Substitutions in a minibinder against a Eubacteriales excisionase family protein

The binder covered a largely helical surface of an excisionase family DNA binding domain-containing protein from Eubacteriales. Aromatic and aliphatic side chains lay there among charged ones, bordered by a short loop and the C-terminal tail. All structures and binding effects described here were predicted by computation, and none is an experimental finding.

Target sequence: MKDKMEGLMDMKSDIPVWEKLNITIEEAADYSGIGMHKIRELMKEKDCDFVLKIGSKKNLIKRVKFEKYILAHEAI

Starting binder sequence: QQQQEEEELTEAEAARRRRQTMFLFRLFFTLREEARRRGSRRLYREAHRWMELVRRNPKSARVRRRARREALRLRDALEALQ

Folding the sequences together gives this model.
Amino acid sequence: MKDKMEGLMDMKSDIPVWEKLNITIEEAADYSGIGMHKIRELMKEKDCDFVLKIGSKKNLIKRVKFEKYILAHEAI
Amino acid sequence: QQQQEEEELTEAEAARRRRQTMFLFRLFFTLREEARRRGSRRLYREAHRWMELVRRNPKSARVRRRARREALRLRDALEALQ
């Protein structure tokens, strides 16, 4: 039976998040512990550098930039 | 009513700190696995050491602050290997 830290390694993806350069908002929420609503708010900021737009309808999150953003913003 | 509001804020702060600790643990796990893929035993050991330090000290603000700086440093070091 997993403890809390071990359970945090159990990602929903066929490919582990740490092998992905670009992740969905749901994956980013699971990875960071930040709620999807908050992440969507951050993605709307003009200087947000972790959004990857694919075509006109899809937004993904650049994992490494997202990590750096979280590390720079302690209040999150 | 005021004590209930203070308890809610304190609980929210505790929840945020737990999320931050869990995120740092996951991040050092990620850095460790990237170091493994790139064949850097030194960066692997550093990432693993910090991963365990975060796990052992989940309530320490000092450990979290140091871990944040170390995570950025390790990320930069891994990117420099390319």
């Amino acid at each position: 039976m997993k403890d809390k830290m071990e359970g945090l390694m159990d990602m929903k993806s066929d490919i582990p998040v740490w092998e992905k350069l670009n992740i969905t908002i749901e994956e980013a929420a699971d990875y960071s512990g930040i709620g999807m609503h908050k992440i969507r708010e951050l993605m709307k900021e003009k200087d947000c550098d972790f959004v990857l737009k694919i075509g006109s309808k899809k937004n993904l999150i650049k994992r490494v930039k997202f990590e750096k953003y979280i590390l720079a913003h302690e209040a999150i | 009513q005021q004590q209930q509001e203070e308890e809610e804020l304190t609980e929210a702060e505790a929840a945020r700190r737990r999320r931050q600790t869990m995120f740092l643990f996951r991040l050092f796990f990620t850095l460790r696995e990237e170091a493994r893929r790139r064949g850097s035993r030194r960066l692997y050991r550093e990432a693993h050491r910090w991963m365990e330090l975060v796990r052992r000290n989940p309530k320490s603000a000092r450990v979290r602050r140091r871990a944040r700086r170390e995570a950025l440093r390790l990320r930069d070091a891994l990117e420099a290997l390319q």

Helix 1 of the 82-residue binder ran from the target's tail, past target Tyr31, to target Trp18, while helix 3 lay against target Lys68 and Leu71. Each candidate was made from and compared with the template, the best design up to that point.

1. With p.Phe29His in helix 1, the candidate ranked better and became the template. Histidine rested against target Trp18 as phenylalanine had, and binder Arg75 gained contact with target Lys68. A smaller, more polar ring may suit this site, although the contacts offered no clear explanation.

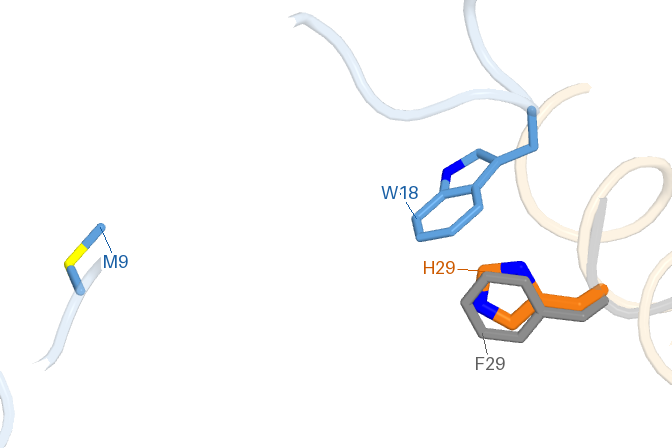
The p.Phe29His substitution, with the old side chain in gray, the new one in orange and target Met9 and Trp18 in blue. These views use one predicted model apiece and draw its polar contacts as dashes; the text follows the consensus of the predictions, so the two can differ.

2. The helix 2 substitution p.Glu52Met left predicted binding about the same, and the template was retained. Neither side chain made lasting contact with the target, which probably explains why removing the charge mattered little.

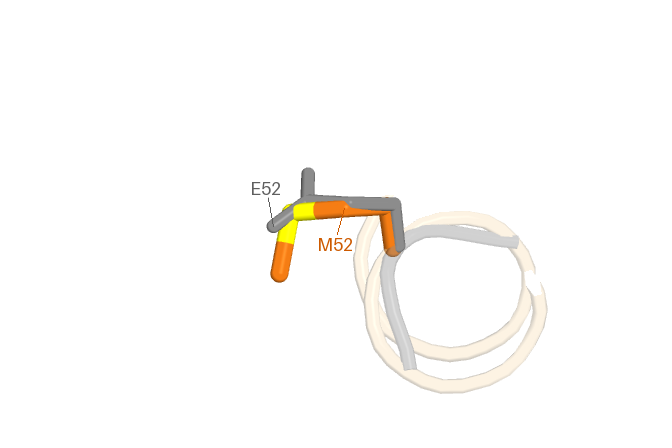
The p.Glu52Met substitution, with no target residue near enough to be drawn.

3. Together, p.Glu5Asp in helix 1 and p.Leu72Ala and p.Arg75Ile in helix 3 were predicted to stabilize the complex, and all were carried forward. Binder Ile75 kept arginine's contact with target Lys68 but lost the contact with target Val64 and the salt bridge to target Glu67. It also removed a positive charge near target Arg63, possibly relieving repulsion. Binder Ala72 only grazed target Leu71, binder Phe23 lost contact with that leucine, and binder Asp76 gained a salt bridge to target Lys68. Position 5 stayed outside the interface, and no substitution could be credited separately.

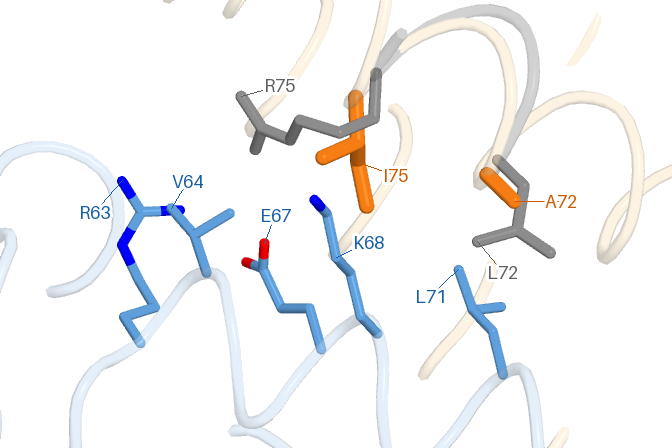
The p.Arg75Ile and p.Leu72Ala substitutions beside target Arg63, Val64, Glu67, Lys68 and Leu71.

4. Predicted binding was weaker with p.Gln20Leu in helix 1. The binder's glutamine had formed a hydrogen bond to the backbone of target Glu74, whereas leucine, which lacks a polar side chain, found no steady partner. Binder Arg68 also exchanged its bond to the target Ile70 backbone for a salt bridge with target Glu74. The tail thus appeared to favor a hydrogen-bonding group here.

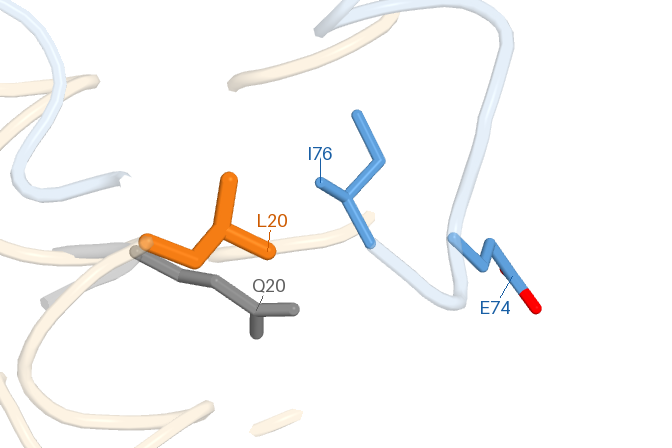
The p.Gln20Leu substitution beside target Glu74 and Ile76.

5. A candidate carrying p.Thr30Tyr in helix 1 with p.Arg68Asn and p.Asp76Gln in helix 3 ranked far worse. In the template, Thr30 had touched target Trp18 and hydrogen-bonded to target Tyr31, Arg68 had bonded to the target backbone at Ile70 and Leu71, and Asp76 had paired with target Lys68. The candidate could not be placed reliably, so crowding by tyrosine and the loss of polar contacts remained conjectures.

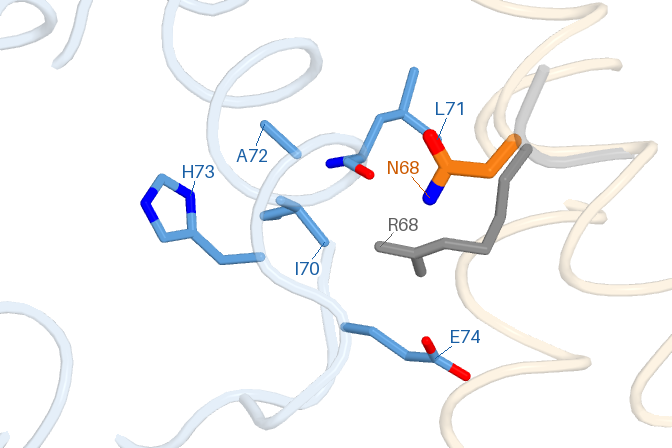
The p.Arg68Asn substitution, laid onto the template's pose, near target Ile70, Leu71 and Glu74.

6. Combining p.Thr30Ile, p.Glu52Gln and p.Ile75Leu, in helices 1, 2 and 3 respectively, made predicted binding much weaker. Binder Ile30 lay against target Trp18 and Tyr31 but lacked the hydroxyl for threonine's hydrogen bond. Binder Leu75 still met target Lys68, and position 52 remained free. New bonds from binder Arg19 and Arg68 to the target backbone at Gly33 and His73 evidently did not compensate. Added bulk at position 30 was a plausible cause, though it was not isolated.

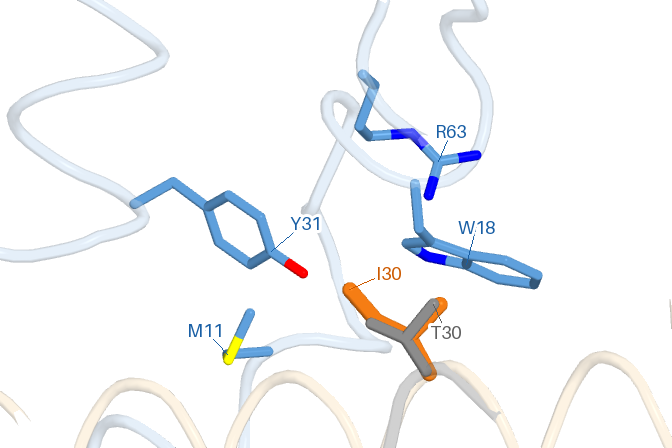
The p.Thr30Ile substitution, with the template laid onto the new pose, near target Met11, Trp18, Tyr31 and Arg63.

7. The substitutions p.Arg16Phe in helix 1 and p.Ile75Tyr and p.Glu79Trp in helix 3 were predicted to destabilize the complex greatly. Binder Arg16 had brushed the target's tail, while binder Ile75 and Glu79 had engaged target Lys68 through packing and a salt bridge, respectively. Large rings may have fitted poorly around that lysine, but no trustworthy arrangement emerged to show it.

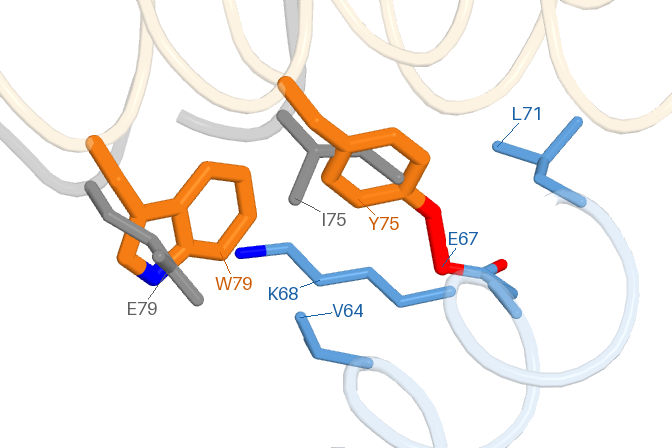
The p.Ile75Tyr and p.Glu79Trp substitutions beside target Val64, Glu67, Lys68 and Leu71.

8. With p.Leu27Ala and p.Arg37Ala in helix 1 and p.Ile75Leu in helix 3, the candidate was expected to be a much weaker binder. Template Leu27 had sat against target Glu67 and Leu71, Arg37 had skimmed target Trp18 and Glu19, and Ile75 had met target Lys68. The new placement was uncertain. Shortening Leu27 may have removed central packing, although Leu75 had also appeared in candidate 6 and could have contributed.

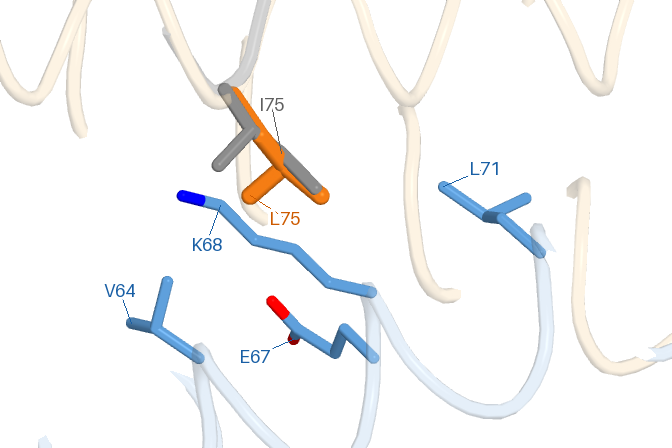
The p.Ile75Leu substitution, laid onto the template's pose, near target Val64, Glu67, Lys68 and Leu71.

9. Predicted binding was stronger with p.Glu7Ala, p.Thr30Gly and p.Glu34Gln, all in helix 1, and this candidate became the template. Binder Gly30 gave up the hydrogen bond to target Tyr31 and scarcely reached target Trp18. Binder Gln34 made only glancing contacts in place of the salt bridge to target Arg63, and position 7 remained unengaged. Binder Arg37, however, now lay against target Glu19 and formed a salt bridge with it. Removing the side chain at position 30 may have let the helix settle more favorably, but the gain belonged to the set.

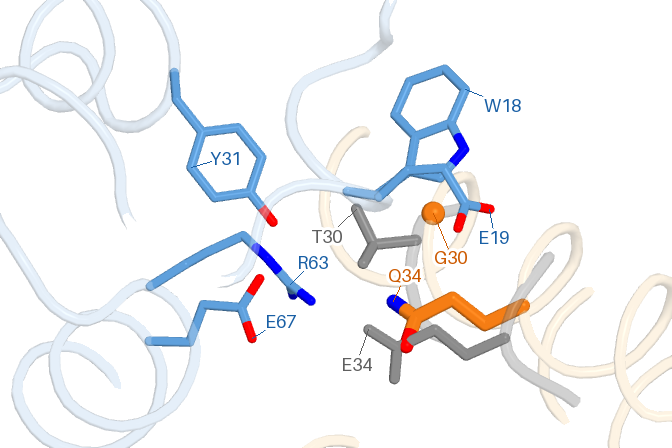
The p.Thr30Gly and p.Glu34Gln substitutions beside target Trp18, Glu19, Tyr31, Arg63 and Glu67.

10. The candidate bearing p.Arg68Gln in helix 3 ranked about level with the template and was not adopted. Glutamine preserved the contact with target Leu71 but lost the one with target Glu74, along with arginine's hydrogen bonds to the target backbone. Those bonds therefore seemed to contribute little.

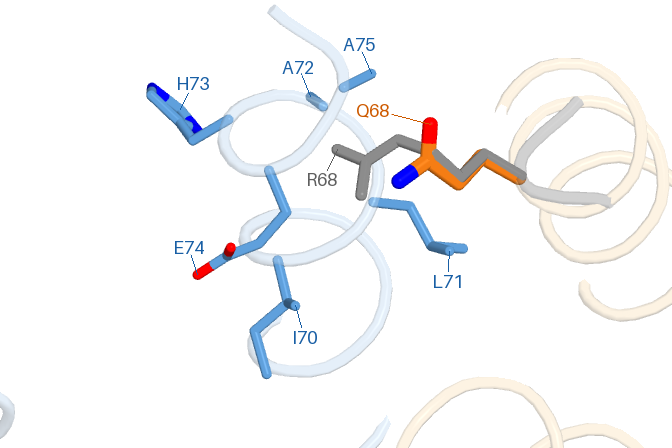
The p.Arg68Gln substitution beside target residues Ile70 through Ala75.

11. Introducing p.Gln20Arg in helix 1 with p.Ala71Leu and p.Ile75Ala in helix 3 gave a far worse ranking. In the template, Gln20 had bonded to the target Glu74 backbone, Ala71 had fitted against target Leu71, and Ile75 had contacted target Lys68. The candidate's binding mode was unresolved. A disturbed hydrogen bond, crowding at binder position 71 and lost packing at position 75 were all possible causes.

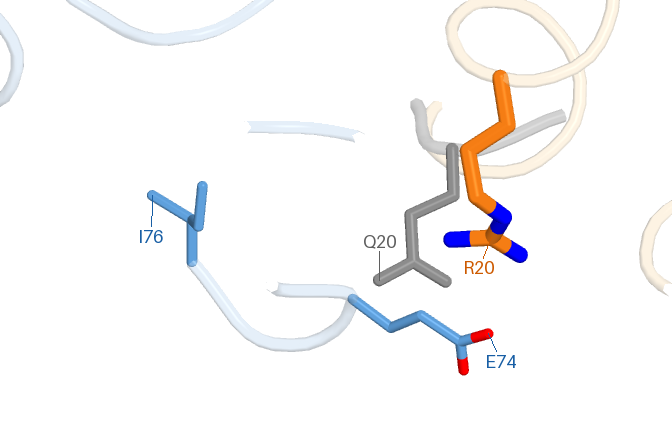
The p.Gln20Arg substitution beside target Glu74 and Ile76.

12. In helix 1, p.Arg19Val, p.Phe23Asn and p.Gly30Val were together predicted to destabilize the complex severely. Binder Arg19 had lain along target Gly33 and Ile34 and bonded to the target Ile76 backbone, while binder Phe23 had nestled among target Tyr31, Ser32, Glu67 and Ile70. No dependable complex was obtained. The shorter replacements probably could not cover these surfaces, and Val30 returned bulk to the site facing target Trp18.

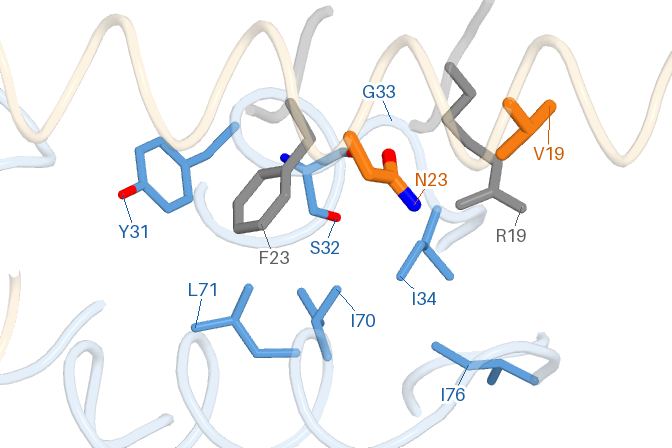
The p.Phe23Asn and p.Arg19Val substitutions near target Tyr31, Ser32, Gly33, Ile34, Ile70 and Ile76.

13. On its own, p.Gly30Trp in helix 1 made predicted binding far weaker. Glycine had only lightly touched target Trp18, and the tryptophan candidate could not be positioned with confidence. This suggested that the site had little room, consistent with the earlier combinations containing tyrosine, isoleucine or valine there.

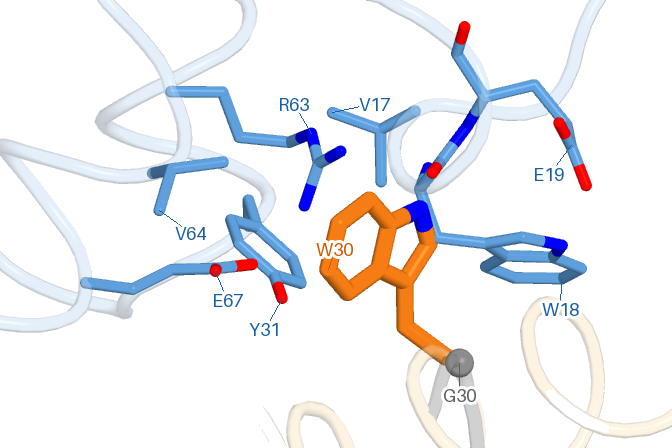
The p.Gly30Trp substitution, laid onto the template's pose, near target Trp18, Glu19, Tyr31 and Arg63.

14. The candidate with p.Gln20Glu and p.Gln34Glu in helix 1 and p.Ala72Leu in helix 3 was expected to be a weaker binder. Neither new glutamate held a steady contact, so the earlier salt bridge to target Arg63 did not return, although binder Leu72 reached target Lys68 and Leu71. Charged glutamate cannot donate a hydrogen bond as glutamine can, and losing the bond to target Glu74 may have outweighed the added packing.

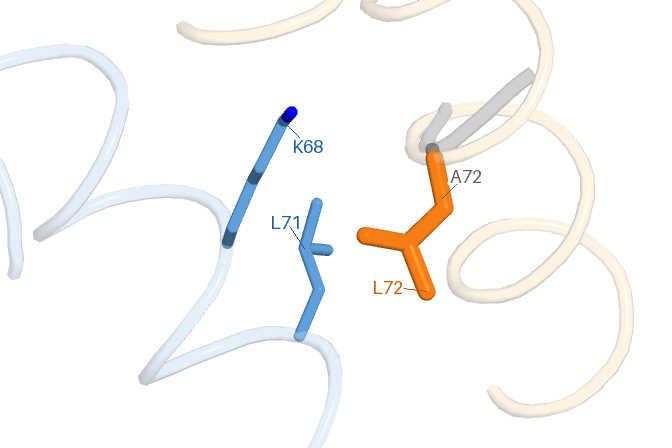
The p.Ala72Leu substitution beside target Lys68 and Leu71.

15. A far worse ranking followed p.Arg26Phe and p.Glu33Val in helix 1 with p.Asp76Lys in helix 3. Binder position 26 traded its bond to the target Asp30 backbone for contact with target Trp18 and Tyr31, and position 33 shifted from target Trp18 to Glu19. Binder Lys76 lost the salt bridge to target Lys68, whose charge it now shared. Binder Gln20 also lost its backbone bond, and binder Arg37 its packing against target Glu19. The new nonpolar contacts apparently could not offset these scattered losses.

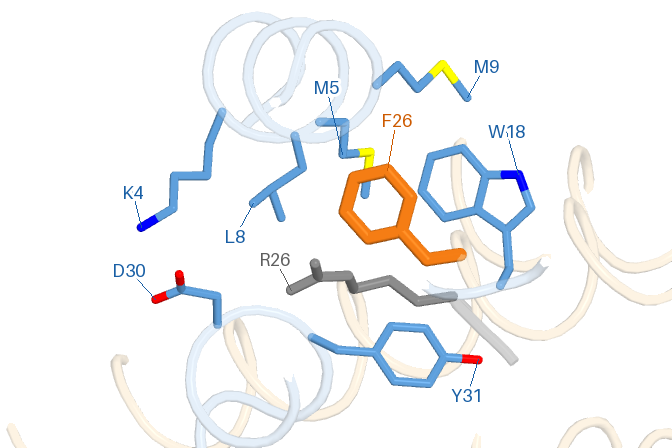
The p.Arg26Phe substitution near target residues including Trp18, Asp30 and Tyr31.

16. Predicted binding was essentially unchanged by p.Phe23Trp in helix 1, so the template kept phenylalanine. Both rings contacted target Tyr31, Ser32, Glu67 and Ile70, suggesting that this patch accepted a larger aromatic group without rewarding it.

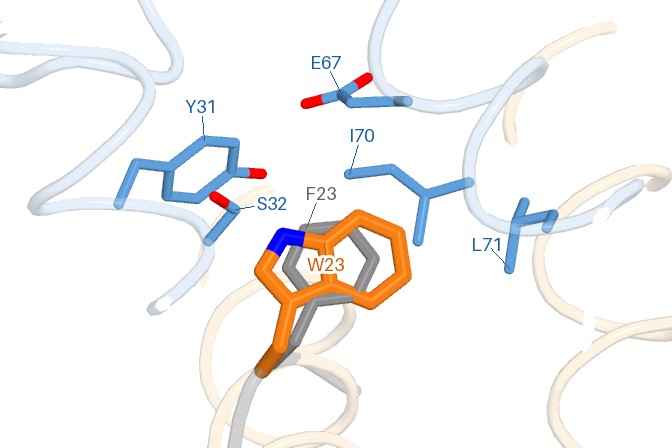
The p.Phe23Trp substitution beside target Tyr31, Ser32, Glu67, Ile70 and Leu71.

17. With p.Arg16Ile and p.Leu24Pro in helix 1 and p.Arg68Ser in helix 3, the candidate ranked worse. Binder position 16 left target Ile76 and merely brushed target Gly33, Pro24 lost a faint contact with target Leu71, and Ser68 retained only a light touch on that leucine. Binder Arg19 gained contacts with target Asp30, including a salt bridge, but binder Gln20 and Arg26 lost their backbone bonds and binder Phe23 parted from target Glu67. Proline may have distorted helix 1, although it was not tested alone.

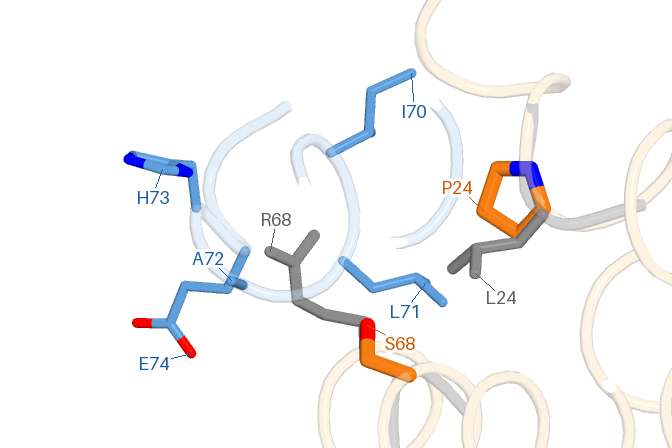
The p.Arg68Ser and p.Leu24Pro substitutions beside target residues Ile70 through Glu74.

Candidate 9 was the best design overall, ranking far better than the start and giving a confidently predicted interface. It carried p.Glu5Asp, p.Glu7Ala, p.Phe29His, p.Thr30Gly, p.Glu34Gln, p.Leu72Ala and p.Arg75Ile.

Final binder sequence: QQQQDEAELTEAEAARRRRQTMFLFRLFHGLREQARRRGSRRLYREAHRWMELVRRNPKSARVRRRARREAARLIDALEALQ

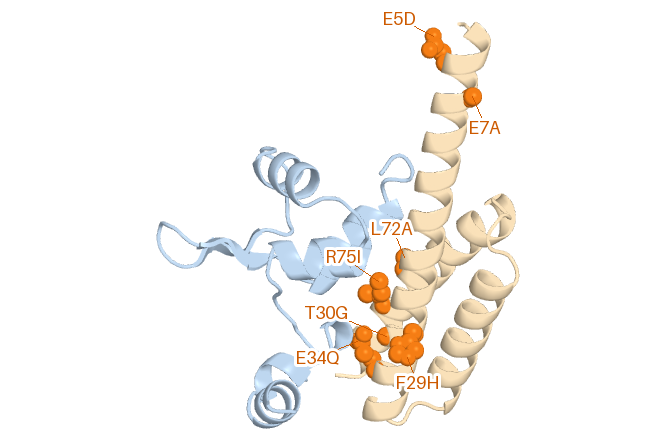
The final complex, with the target in pale blue, the binder in pale orange and side chains that differ from the start as orange spheres.

Against this target, the predictions favored a helix 1 with central hydrophobic packing and polar contacts on either side. Binder Leu27 and an aromatic ring at position 23 covered the patch between target Tyr31 and Leu71, while binder Arg19, Gln20 and Arg26 bonded to the target backbone. Binder His29 and Glu33 met target Trp18, and binder Arg37 paired with target Glu19. On helix 3, small Ala71 and either arginine or glutamine at position 68 faced target Leu71, while aliphatic Ile75 and acidic Asp76 complemented target Lys68.

Single substitutions gave the firmest predicted preferences: histidine over phenylalanine at binder position 29, glutamine over leucine at 20, and glycine over tryptophan at 30. More tentatively, the combined substitutions argued against other bulky residues at 30, shortened side chains at 23 or 27, large rings or positive charge facing target Lys68, and proline within helix 1.